Side-chain changes in a nanobody designed against a VapC ribonuclease

The site poses a mixed chemical problem: a binder must cover a phenylalanine and a tryptophan while also satisfying the polar side chains and backbone groups around them. The target is a VapC toxin family PIN domain ribonuclease from the Patescibacteria group, and the binder is a nanobody. All structures and outcomes here are computed predictions, so real binding may differ.

Target sequence: MYILDSDIAIWILRKHKLLVSAIERLSSQNFTSISAITVAEVYKNAFPTELSGVEDFFKNQWVIPVSLEIAREAGLYWNQFHKKLVNISTLDCMIAATARLNGLTVVTLNTRHFPMPDIKVLNPLK

Starting nanobody: QVQLQESGGGLVQAGGSLRLSCTASGRDFRLVISGWFRQAPGKEREFVATVFWNRDNTDYADSVKGRFTISRDNAKNTVYLQMNSLKPEDTAVYYCAAPVRLPGRGVTNRSYWGQGTQVTVSS

Numbering is sequential along each chain and follows no antibody scheme. Residues belong to the binder unless labelled as the target's. At the start, I33 in CDR1 and P99 in CDR3 rest against target F31 and W62. In CDR2, F52 covers target N60, Q61 and W62, while R55 and N57 hydrogen-bond to the nearby target backbone. Framework residues F37 and R45 meet the target stretch from S28 to F31. Each design is made from, and compared with, the best one so far, called the baseline.

1. S34I+G35L is much less likely to bind than the starting design, by the model. Both original CDR1 residues only graze target F31, and with the larger pair no reliable pose is found. Crowding is a plausible cause, but the two changes cannot be separated. The starting design remains the baseline.

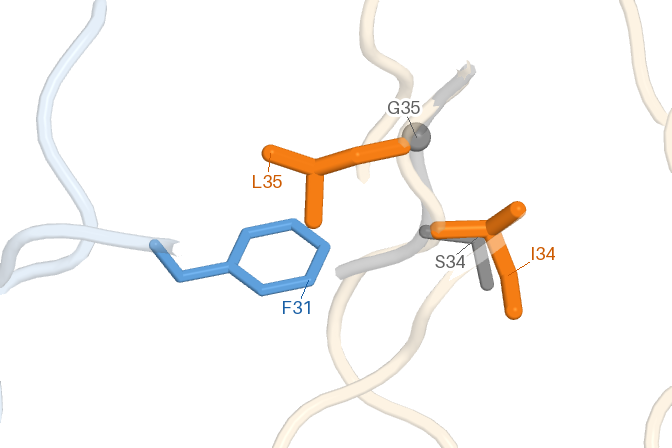
S34I+G35L laid onto the baseline pose near target F31, with old side chains in gray, new ones in orange and target residues in blue. Dashes in these pictures mark polar contacts in a single prediction; the text goes by what most predictions agree on, which may be fewer bonds.

2. I33L+N109Y is expected to enhance affinity. L33 keeps the contacts of isoleucine with target F31 and W62. In CDR3, N109 touches and hydrogen-bonds to target N102, whereas Y109 bonds to it through its backbone and lies against target W62. Extra cover for the tryptophan is a likely benefit, although L33 may also contribute. Both changes enter the baseline.

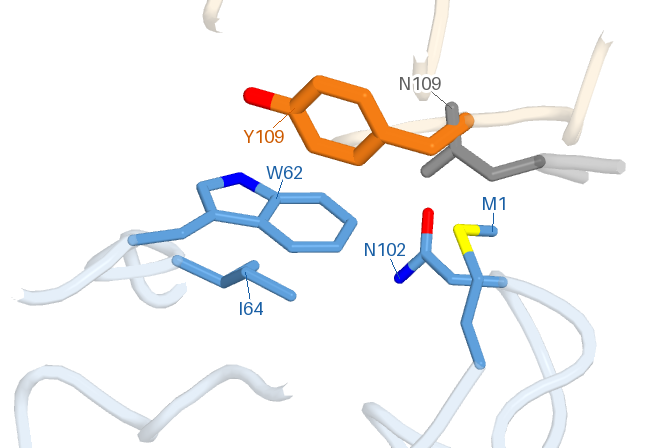
N109Y with target M1, W62, I64 and N102.

3. G35F+G106R is strongly disfavored by the calculation. Where the glycines make little contact, F35 meets target F31 and R106 in CDR3 forms a salt bridge with target E69. However, L33 loses target F31, F52 loses target W62, and R55 loses its bond to the backbone of target Q61. The new contacts appear to come at the expense of established ones, and the pair is dropped.

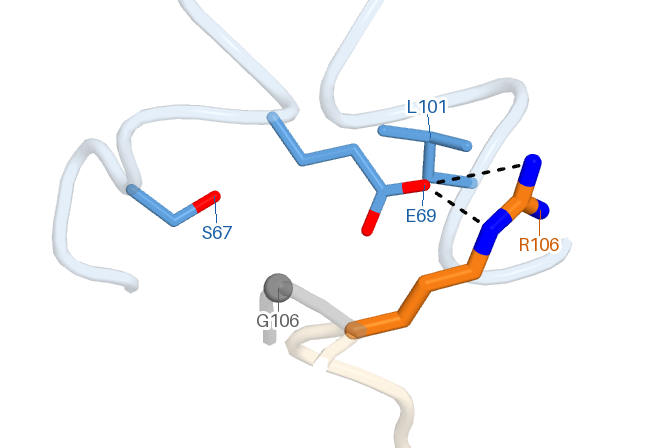
G106R with target S67, E69 and L101.

4. F52N+A97G is expected to be a far weaker binder. In the baseline, F52 lies across target N60, Q61 and W62, and the methyl group of A97 in CDR3 touches target F31. The variant cannot be placed with confidence. Both changes remove nonpolar surface, which may explain the result, and neither is kept.

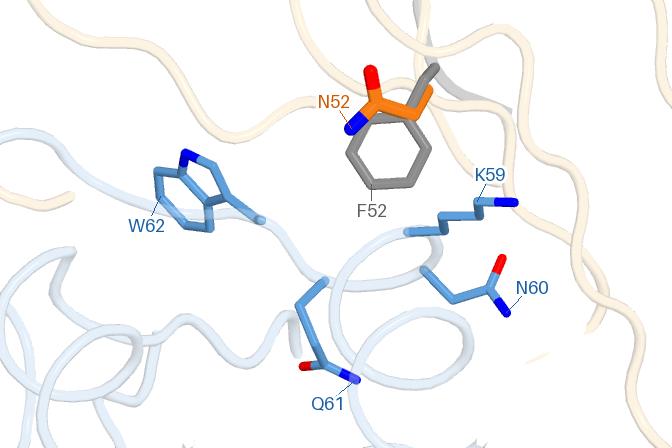
F52N laid onto the baseline pose, with target K59, N60, Q61 and W62.

5. For T58R+S111T, the model makes binding much less likely. Position 58 in CDR2 only brushes target N60 with either side chain. In CDR3, T111 retains the contact of serine with target M1 and adds target F31, while V32 gains contact with target W62. These contacts do not explain the decline. The baseline stands.

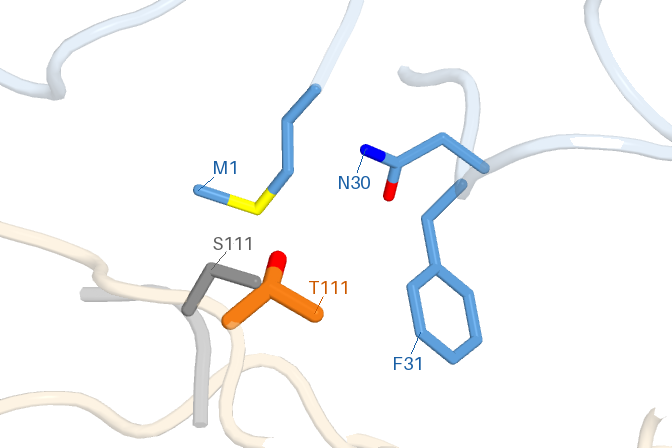
S111T with target M1, N30 and F31.

6. L33Y+G106I is expected to reduce affinity sharply. The nanobody adopts a different pose: whereas L33 sits against target F31 and W62, Y33 lies along target S27 to F31 and hydrogen-bonds to that backbone. Position 106 moves from the edge of target S67 and E69 to the edge of target E24. The larger, more polar tyrosine may not fit the space that leucine occupies, though I106 could share the blame. Both changes are discarded.

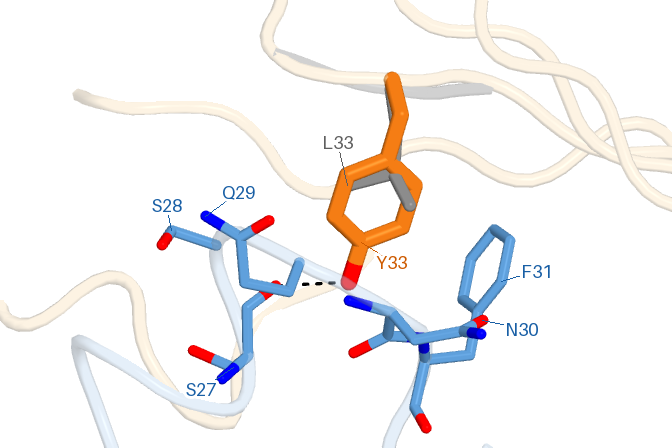
L33Y with target S27, S28, Q29, N30 and F31, the old binder laid onto the new pose.

7. G35R+N54D is favored by the calculation. Unlike glycine, R35 rests on target F31 and hydrogen-bonds to the backbone of target S27 and N30. Position 54 in CDR2 has no stable contact before or after. Framework E44 gains a salt bridge to target R25 and a hydrogen bond to target Q29, while R45 loses its backbone bond to target Q29 and F52 loses target W62. Arginine may suit position 35 better than leucine or phenylalanine because its flexible chain ends in donors for backbone carbonyls, although none of the three is tested alone. Both changes are carried forward.

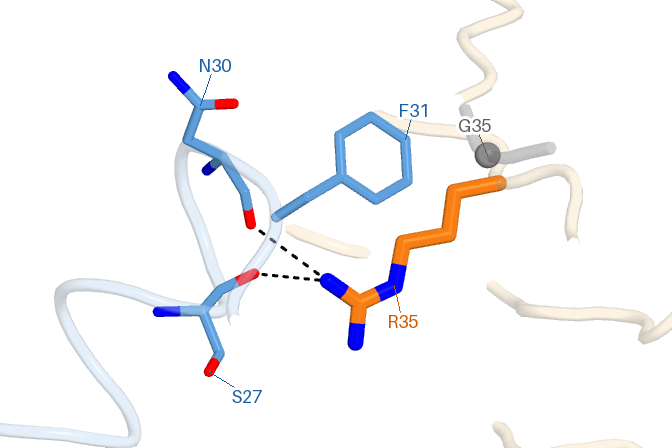
G35R with target S27, N30 and F31.

8. With F52Y+A97N, a much weaker binder is expected. Baseline F52 contacts target N60 and Q61, and A97 contacts target F31, but the variant has no dependable pose. Both replacements add size and polarity, perhaps where there is neither room nor a hydrogen-bond partner. The baseline is retained.

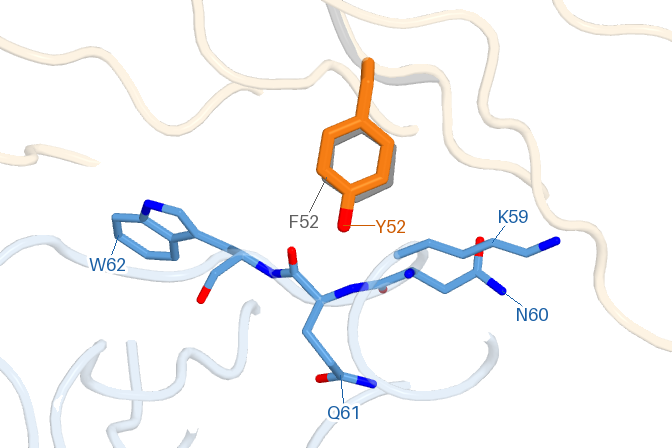
F52Y laid onto the baseline pose, with target K59, N60, Q61 and W62.

9. V32L+P99V leaves predicted affinity about the same. L32 in CDR1 turns a marginal contact with target W62 into a fuller one, and V99 covers target F31 and W62 as proline does. R45 regains its backbone bond to target Q29, S111 reaches target F31 and W113 reaches target N30. Against this, F37 loses target F31 and E44 loses its bond to target Q29. Gains and losses seem to cancel, and the pair is not adopted.

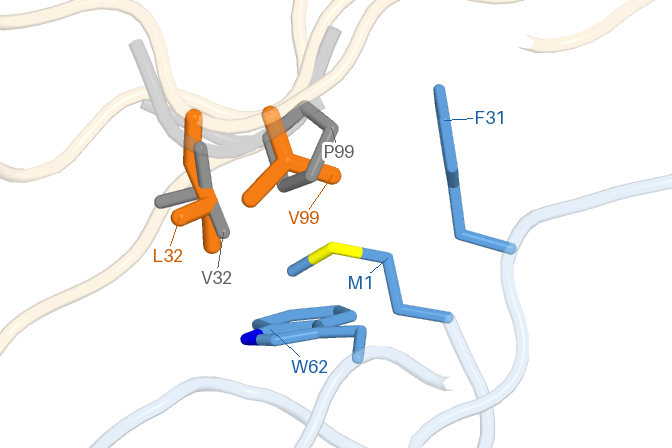
V32L+P99V with target M1, F31 and W62.

10. F52H+R110M is heavily disfavored by the calculation. The pose shifts, and H52 holds no stable contact where phenylalanine meets target N60 and Q61. Position 110 in CDR3 stays peripheral, moving from around target M1 and L101 toward target Q61. F37 also loses target Q29 and N30, and E44 loses its salt bridge. A smaller, more polar ring may anchor CDR2 poorly, but its effect is not isolated. Neither change is kept.

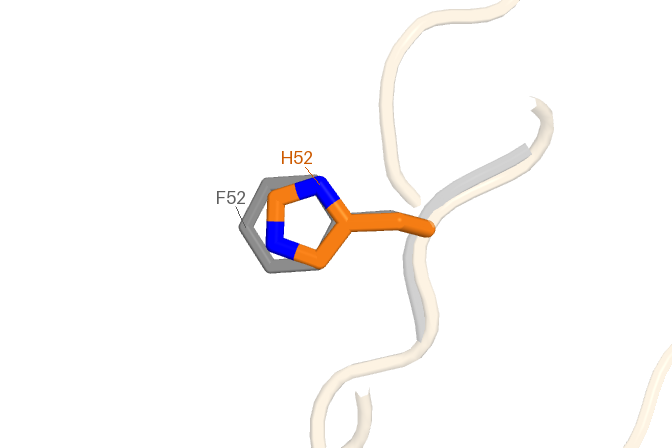
F52H with the old binder laid onto the new pose and no target residue close enough to be drawn.

11. P99V+R101E is expected to be a stronger binder. V99 again takes over the contacts of proline with target F31 and W62, and position 101 in CDR3 has no lasting contact in either form. R45 gains packing and a backbone bond with target Q29, but F37 loses target F31, E44 loses both polar links, and R105 approaches the like-charged target R72. The contacts offer no clear explanation. Since P99V also appears in the neutral design 9, the charge reversal may help indirectly, or V32L may have masked a benefit of valine. Both changes join the baseline.

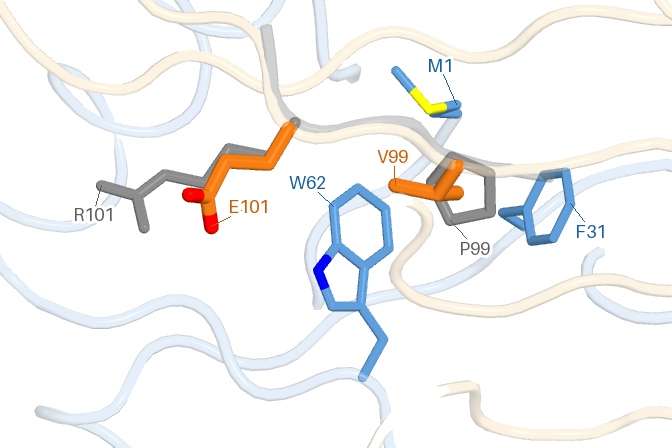
P99V+R101E with target M1, F31 and W62.

12. T108V+Y109L is less likely to bind, by the model. Position 108 skims target L101 and N102 either way. By now Y109 spans target W62, I64, P65 and N102; leucine keeps the backbone bond and most of this packing but misses target P65. R110 also loses its bond to the backbone of target L101. These losses apparently outweigh the return of F52 to target W62 and the departure of R105 from target R72. The baseline stays.

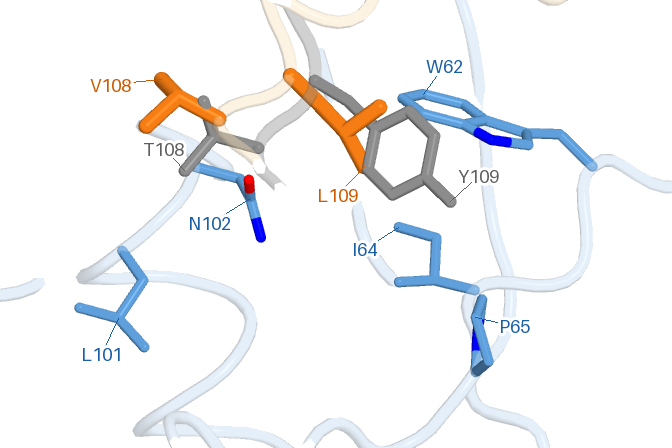
T108V+Y109L with target W62, I64, P65, L101 and N102.

13. V99T+R105H is expected to reduce affinity. H105 avoids the like-charge approach to target R72 and lightly touches target E69. E44 recovers its polar links, while R45 loses packing against target Q29. T99 contacts target F31 and W62 as valine does, but replaces a methyl group with a hydroxyl, a possible cost beside two aromatic rings. The changes are set aside.

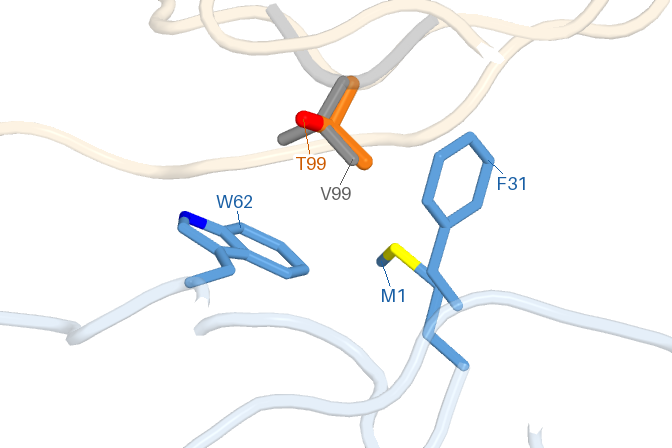
V99T with target M1, F31 and W62.

14. V32T+R55E makes binding far less likely in the model. T32 gives up a slight contact with target W62. R55 donates hydrogen bonds to the backbone of target K59 and Q61, which glutamate cannot do, and E55 finds no stable partner. That is probably the larger loss, and new contacts from F52 to target W62 and from the G106 backbone to target E69 do not appear to compensate. The baseline is unchanged.

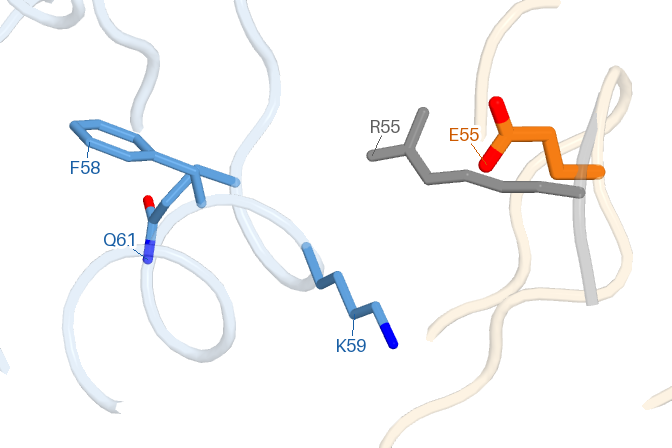
R55E with target F58, K59 and Q61.

15. R110N+S111F is disfavored by the calculation. The shorter N110 loses the hydrogen bond of arginine to the backbone of target L101. F111, despite its size, touches only target M1, whereas serine also touches target F31. R45 loses packing and its backbone bond with target Q29, although E44 now bonds to that residue and V107 meets target S67. Reach at 110 and compactness at 111 may both matter, and neither change is retained.

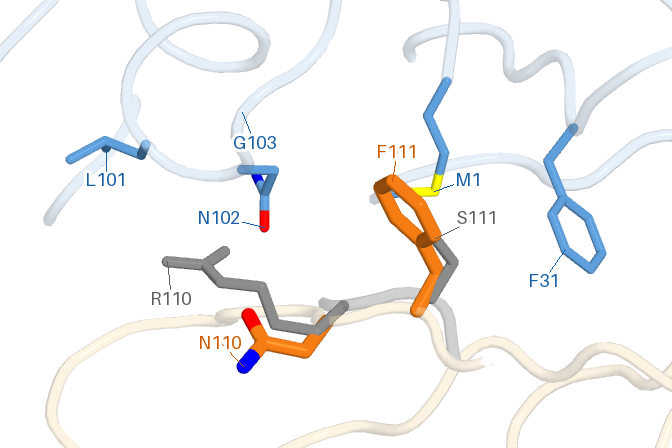
R110N+S111F with target M1, F31, L101, N102 and G103.

16. R105L+Y109D is expected to lower affinity greatly. No reliable pose emerges, so only the old contacts can be read. Leucine removes the positive charge near target R72, while aspartate replaces the ring that covers target W62, I64 and P65. A short, charged side chain probably suits that nonpolar patch badly. The pair is rejected.

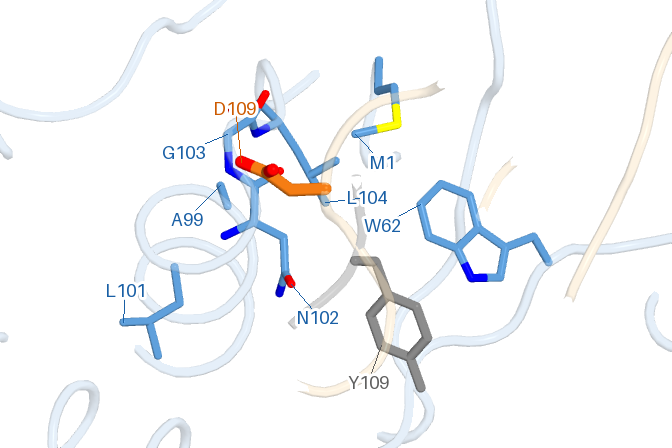
Y109D laid onto the baseline pose, with target residues including M1, W62, L101 and N102.

The best design overall is design 11, which carries I33L+G35R+N54D+P99V+R101E+N109Y. The model rates it far more likely to bind than the starting nanobody and predicts its interface with confidence.

Final sequence: QVQLQESGGGLVQAGGSLRLSCTASGRDFRLVLSRWFRQAPGKEREFVATVFWDRDNTDYADSVKGRFTISRDNAKNTVYLQMNSLKPEDTAVYYCAAVVELPGRGVTYRSYWGQGTQVTVSS

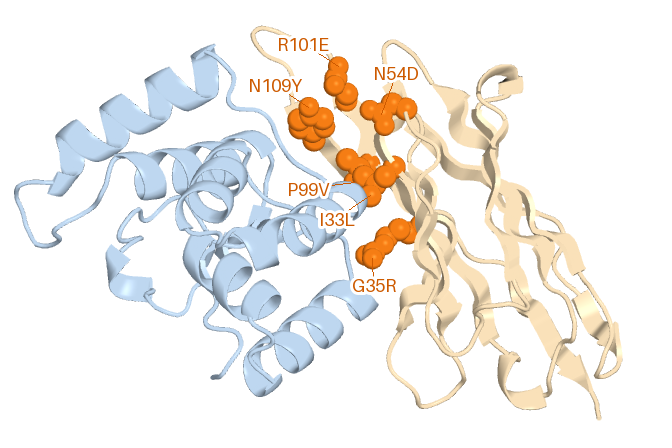
The whole final complex, with the target in pale blue, the binder in pale orange and side chains that differ from the start as orange spheres.

Because every design combines two changes, preferences at single positions are inferences. The predictions favor compact nonpolar cover for the target's aromatic pair, with L33 and V99 on target F31 and W62 and A97 on target F31. They also favor tyrosine at 109, spanning target W62, I64, P65 and N102, and phenylalanine at 52, against target N60 and Q61. Around this core, they favor long hydrogen-bond donors that reach the target backbone: R35 to target S27 and N30, R55 to target K59 and Q61, and R110 to target L101. Framework F37, R45, F47 and W113 support the interface along target S28 to N30. The calculation disfavors designs that replace F52 or A97, put leucine or phenylalanine at 35, add bulk at 106 or 111, bring a hydroxyl to 33 or 99, or place an acidic side chain at 55 or 109.